The target was a bacterial DUF3791 domain-containing protein, and the binder a 77-residue minibinder.

Target sequence: MRSEQLEFAIFCIESVAAKLKVNAAKVYVALTEQADILNTYIISEYEVLHTQSKEYIVEDIIDVMQKKGVKL

Starting binder: GFEDLSPYFQRLVMRLIEILEEVMEQKLEAAGEDDATDAQIEAFARKQARTFAAFVPMPPEDFARLLARHLRRRLQR

The two are predicted to dock like this:
């Protein structure tokens, strides 16, 4: 379970970075420092989120970032 | 520690370390600093070890030491 969460966290970071064409470090900072979306959403909702398509997950994370006012 | 992880999880941990190296590098650039001090590296590594304690599959203190070693190689000199 814990190893799967690390795998998923990296997957989400890399997939968002690819979609937005920014480096993964900027995505990491956006997801952890401004609103801690990584822990409070991505990991907390792991059981539901990891079953979705990559495209759904990426769009959903970007939507959460927008709703929380997180900017890259 | 790290040597006990599967090759797959070793690659995941190393990818996380790469991301964190870039994060610290960007923070130094934003602050106008050329090199990281040992104190800055240790503080950053311990903070990240606490953040990931729940899902990195190695002891947090081992992760902090591994991360600090890679940060020194990348951000000093």
């Amino acid at each position: 379970m814990r190893s799967e969460q690390l795998e998923f966290a990296i997957f989400c970071i890399e997939s968002v970075a690819a979609k937005l064409k920014v480096n993964a470090a900027k995505v990491y900072v956006a997801l952890t420092e401004q609103a801690d979306i990584l822990n409070t959403y991505i990991i907390s909702e792991y059981e539901v989120l990891h079953t979705q398509s990559k495209e759904y997950i990426v769009e959903d994370i970007i939507d959460v970032m927008q709703k929380k006012g997180v900017k890259l | 520690g790290f040597e006990d992880l599967s090759p797959y999880f070793q690659r995941l941990v190393m990818r996380l370390i790469e991301i964190l190296e870039e994060v610290m590098e960007q923070k130094l650039e934003a602050a106008g600093e050329d090199d990281a001090t040992d104190a800055q590296i240790e503080a950053f590594a311990r903070k990240q070890a606490r953040t990931f304690a729940a899902f990195v599959p190695m002891p947090p203190e081992d992760f902090a030491r591994l991360l600090a070693r890679h940060l020194r190689r990348r951000l000093q000199r």

The site was largely helical. Its nonpolar surface included target L6, I10, A25, Y28, V29 and I43, interspersed with the acidic E7, E14 and E33. The binder met it with two helices and a loop. All structures and effects on binding were computed, so they are plausible estimates and not measurements. Each mutant of the binder was compared with its parent, the best design up to that point.

## I19R/F55P

Binder I19 lay against target A24 and Y28, while F55, in the loop, covered target R2, Q5, L6 and I43. The pair of mutations was predicted to impair binding severely. R19 formed a salt bridge with target E14 as binder R15 lost its own, and P55 no longer reached target R2. A charge in a nonpolar patch or a stiffened loop may have been responsible.

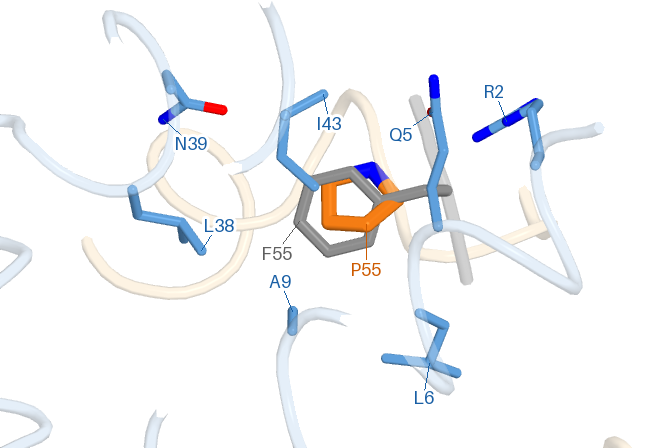
F55P near target R2, Q5, L6 and I43, with the old side chain gray, the new one orange and target residues blue. Only one of the repeated predictions is pictured each time, with dashes for its possible hydrogen bonds; some don't hold up in repeat predictions, and the text doesn't count them.

## E22Y/V23M

In the binder's first helix, E22 touched target A25, and V23 sat among target A25, Y28 and V29. Predicted binding was greatly impaired. The mutant could not be placed reliably on the target, leaving no contacts to interpret.

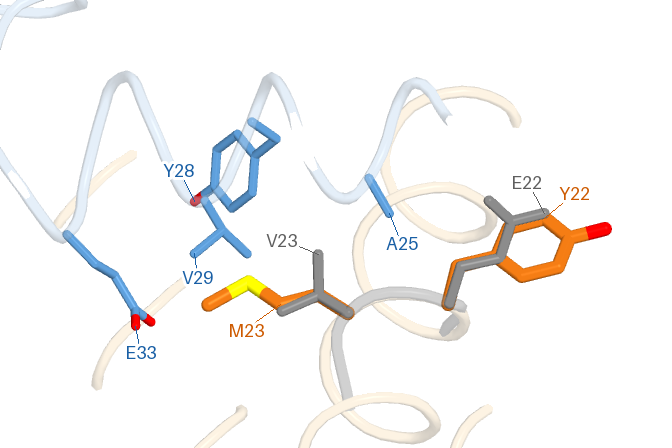
E22Y/V23M beside target A25, Y28, V29 and E33.

## E22F/V23W

The same two neighbours of target A25 both became aromatic. This too was predicted to impair binding sharply. F22 touched target N23 and A25, while W23 exchanged target A25 for E33. Binder Q26 and K27 lost their polar links to the target, suggesting that the rings crowded this end of the helix.

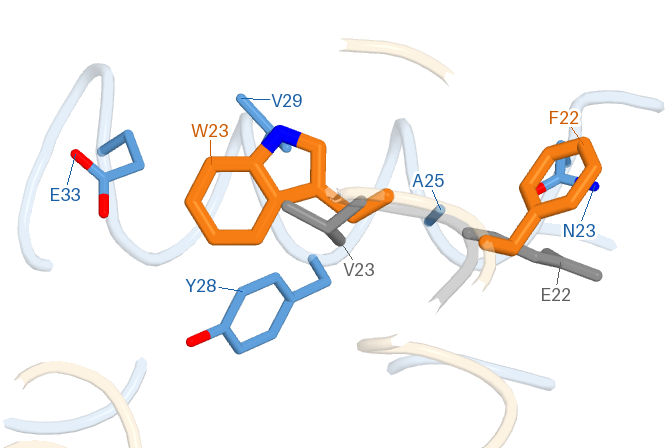
E22F/V23W with target N23, A25, Y28, V29 and E33.

## K27S/F55L

Binder K27 formed a salt bridge with target E33, and F55 spanned the target's N-terminal residues and I43. Replacing both left predicted binding essentially unchanged. S27 made no lasting contact and L55 retained only target I43, so neither the bridge nor the ring appeared essential.

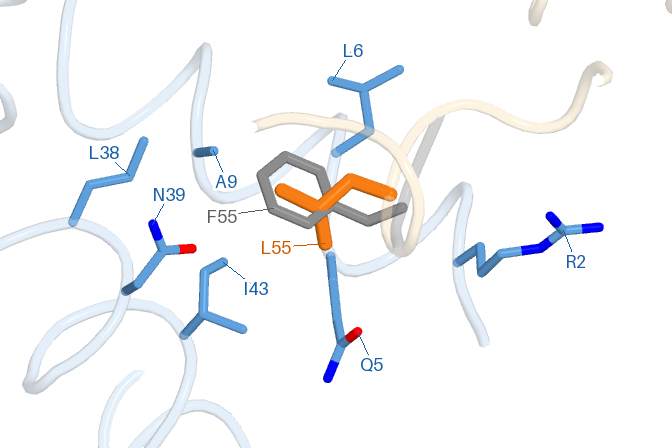
F55L among target R2, Q5, L6 and I43.

## E22W/K27N

These mutations altered the binder's partners for target A25 and E33, respectively. A large loss of binding was predicted. W22 leaned on target N23, which lost its hydrogen bond to binder Q26, and binder K47 took over the salt bridge. Since losing K27 had been tolerated, the bulky tryptophan was the likelier cause.

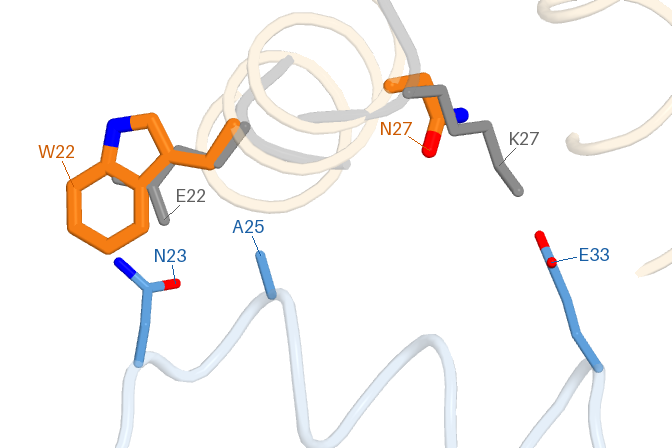
E22W/K27N alongside target N23, A25 and E33.

## K27H

The lysine paired with target E33 was next mutated alone. Predicted binding stayed about level. H27 hydrogen-bonded to the same glutamate, again suggesting that a full positive charge was unnecessary here.

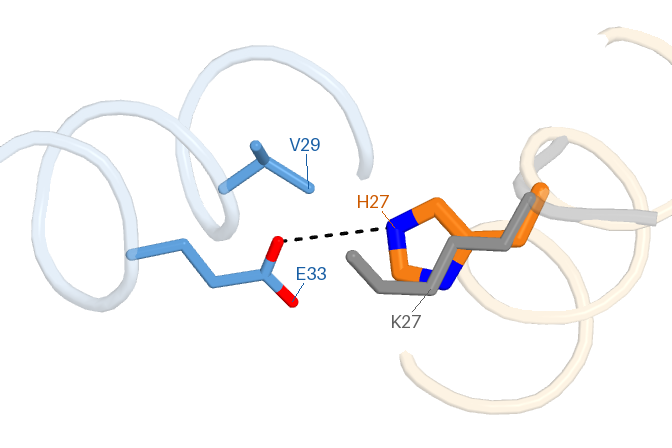
K27H next to target V29 and E33.

## L16I/V23L

Binder L16 grazed target L6 and I10, and V23 rested on target A25, Y28 and V29. The two mutations were predicted to impair binding strongly. I16 engaged its neighbours more fully, but L23 lost target A25, and contacts shifted around binder F52 and F55. Both mutations preserved hydrophobicity, so shape probably mattered.

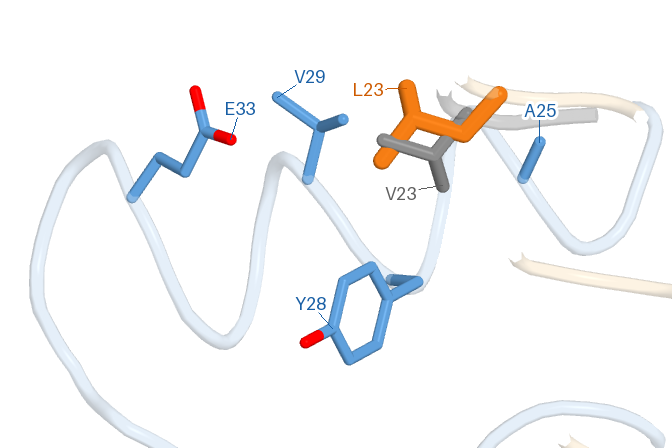
V23L facing target A25, Y28, V29 and E33.

## Q48F/F55I

Q48, in the binder's second helix, hydrogen-bonded to target Y28, while F55 contacted target R2, Q5, L6 and I43. This mutant was predicted to improve binding and became the parent. F48 lay against target Y28, I55 kept target Q5 and L6, and binder V56 also reached L6. Nonpolar cover for the tyrosine may have outweighed the hydrogen bond, although neither mutation was tested alone.

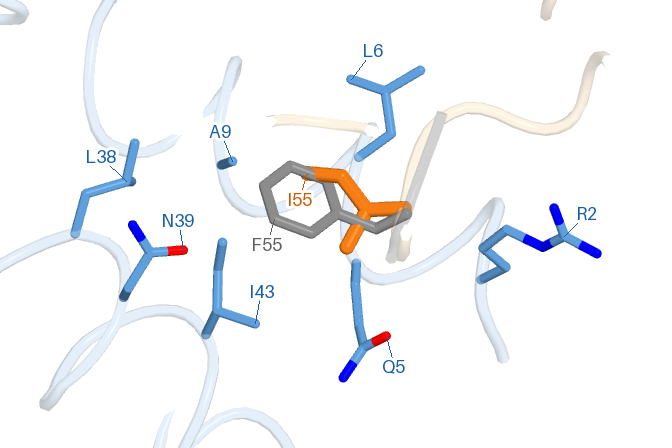
F55I with target R2, Q5, L6 and I43.

## L20V/I55V

Binder L20 touched target Y28, and I55 touched target Q5 and L6. Shortening both was predicted to impair binding greatly. V20 fell short of the tyrosine and binder V56 lost target L6, yet V55 kept its partners and added target I43. The contacts did not reveal which mutation was to blame.

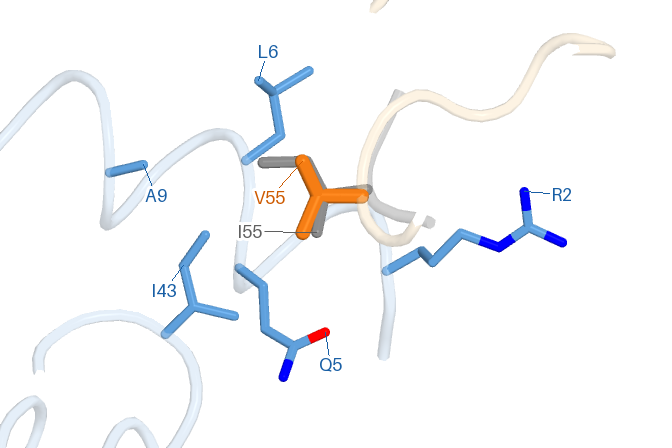
I55V near target R2, Q5, L6, A9 and I43.

## E22D/F48I

In this parent, E22 only brushed target A25, whereas F48 rested on target Y28. The mutations made little difference to predicted binding. D22 remained marginal and I48 scarcely reached the tyrosine, while binder F52 regained target L38. An aromatic ring at position 48 therefore seemed optional.

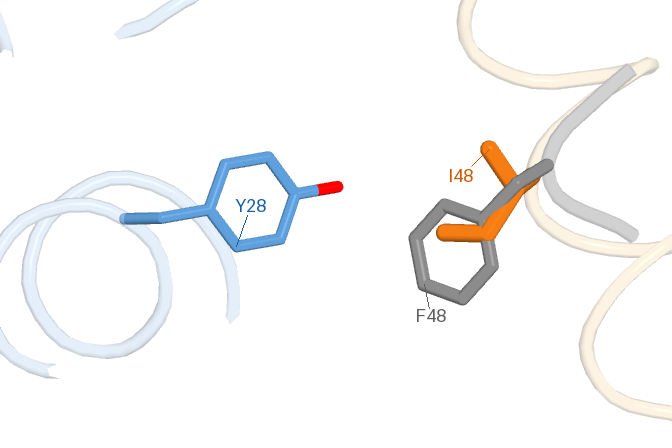
F48I beside target Y28.

## F52N

F52, on the binder's second helix, also lay against target Y28. Asparagine here was predicted to improve binding, and the mutation was carried forward. N52 both touched the tyrosine and hydrogen-bonded to it. Binder L12 and R15 gained target L6 and I10, respectively, and binder T51 made a backbone hydrogen bond with target N39. The smaller amide plausibly satisfied the tyrosine hydroxyl while letting the helices settle closer.

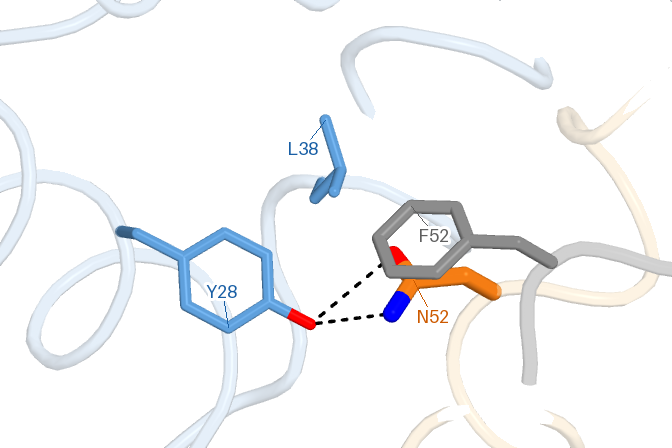
F52N with target Y28 and L38.

## L20A/E22Q

Binder L20 still contacted target Y28, with E22 at the fringe of target A25. No appreciable change in binding was predicted. Q22 stayed peripheral, A20 lost contact, and binder N52 kept only its hydrogen bond. The leucine thus seemed dispensable in this parent, so its lost contact alone was a doubtful explanation for L20V/I55V.

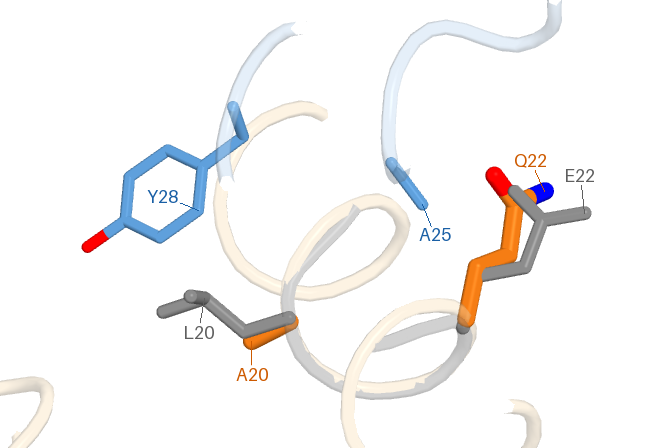
L20A/E22Q near target A25 and Y28.

## E22W/I55R

Binder E22 skimmed target A25, and I55 now met target Q5, L6 and I43. Together the mutations were predicted to impair binding severely. W22 pressed on target N23 and A25. R55 traded target I43 for L38 and hydrogen-bonded to target N39, which lost its bond to binder T51. Either bulk at position 22 or charge among nonpolar residues could have been costly.

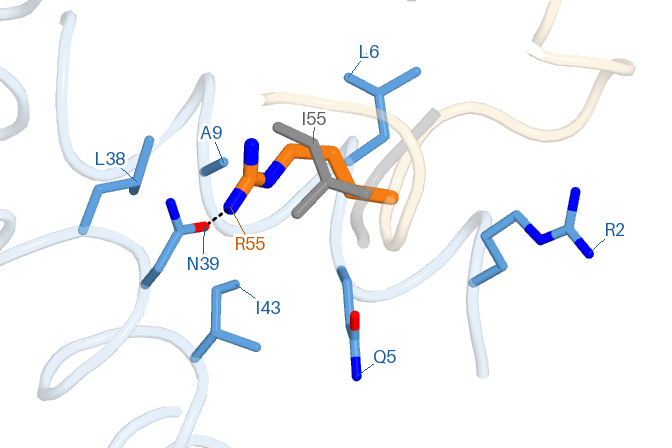
I55R among target Q5, L6, L38, N39 and I43.

## Y8R

Near the start of the binder's first helix, Y8 lay along target E7 and hydrogen-bonded to it. With arginine, predicted binding was much the same. R8 formed a salt bridge to that glutamate, apparently an even exchange.

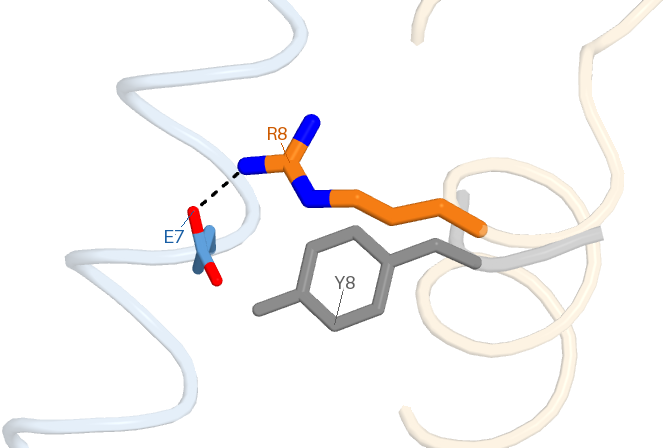
Y8R opposite target E7.

## F9E/E25R

Binder F9 touched target S3, while E25, further along the same helix, had no stable partner on the target. The mutant was predicted to improve binding and replaced the parent. E9 still touched the serine and R25 made no steady contact, but binder L12 gained target S3 and binder V23 regained target Y28. Glutamate may have suited this polar edge better, though the contacts offered no clear explanation and did not separate the mutations.

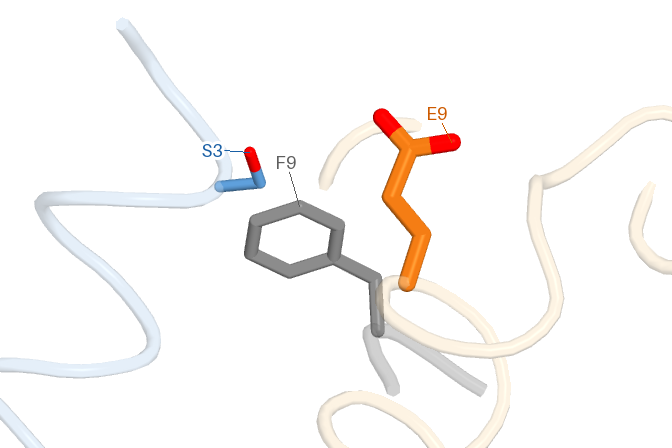
F9E next to target S3.

## V23W/Q26Y

Binder V23 nestled against target A25, Y28 and V29, and Q26 hydrogen-bonded to target N23. Enlarging both was predicted to impair binding. W23 kept only target V29, while Y26 spread over target N23, A25 and K26 without the hydrogen bond. Binder K47 again replaced K27 at target E33. The broader tyrosine contact probably failed to compensate for the lost bond and the valine's close fit.

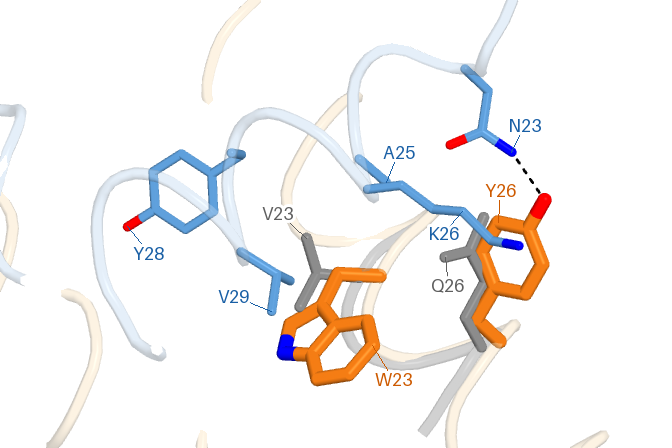
V23W/Q26Y with target N23, A25, K26, Y28 and V29.

## R15Y/K47E

Binder R15 lay on target I10 and formed a salt bridge with E14, whereas binder K47 hardly reached target E33. The predicted effect on binding was negligible. Y15 touched both of the arginine's partners and hydrogen-bonded to the glutamate, presumably filling the same dual role. E47 had no lasting contact.

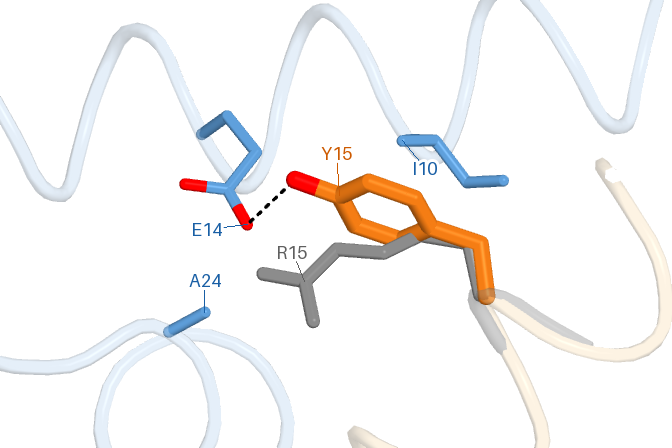
R15Y beside target I10, E14 and A24.

## The best design and the target's preferences

The best design carried F9E/E25R/Q48F/F52N/F55I. It was predicted to bind far better than the start, with a confidently modelled interface.

Final binder: GFEDLSPYEQRLVMRLIEILEEVMRQKLEAAGEDDATDAQIEAFARKFARTNAAIVPMPPEDFARLLARHLRRRLQR

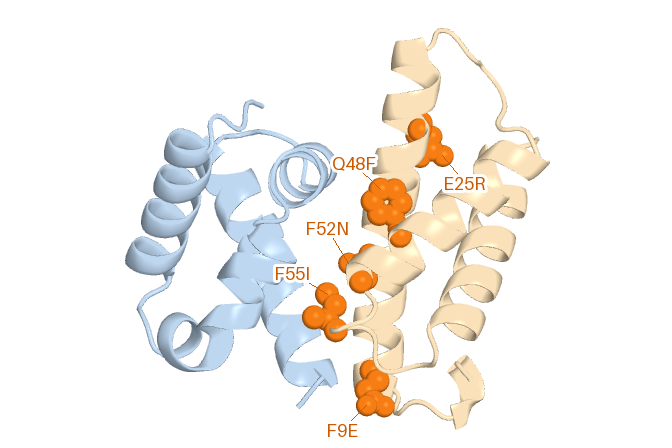
The final complex, with the target pale blue, the binder pale orange and side chains that differ from the start as orange spheres.

The predictions favored a binder that surrounded target Y28 with nonpolar side chains at positions 19, 23 and 48 and offered it a hydrogen bond from N52, the only gain traced to a single mutation. Binder L12, L16 and I55 covered the patch formed by target L6, I10 and I43, with a medium or large hydrophobic residue suiting position 55. Compact valine was preferred at binder position 23, where every mutant with a larger residue fared worse, though each carried a second mutation.

The polar contacts allowed more freedom. Tyrosine or arginine served at binder positions 8 and 15, opposite target E7 and E14, and position 27 needed no charge. Binder E9 and R25 were favored as a pair, and mutants that lost the bond from Q26 to target N23 all fared worse. On the evidence of paired mutations, the predictions argued against aromatic residues at binder position 22, arginine at 19, and proline or arginine at 55, as well as the combinations L16I/V23L and L20V/I55V.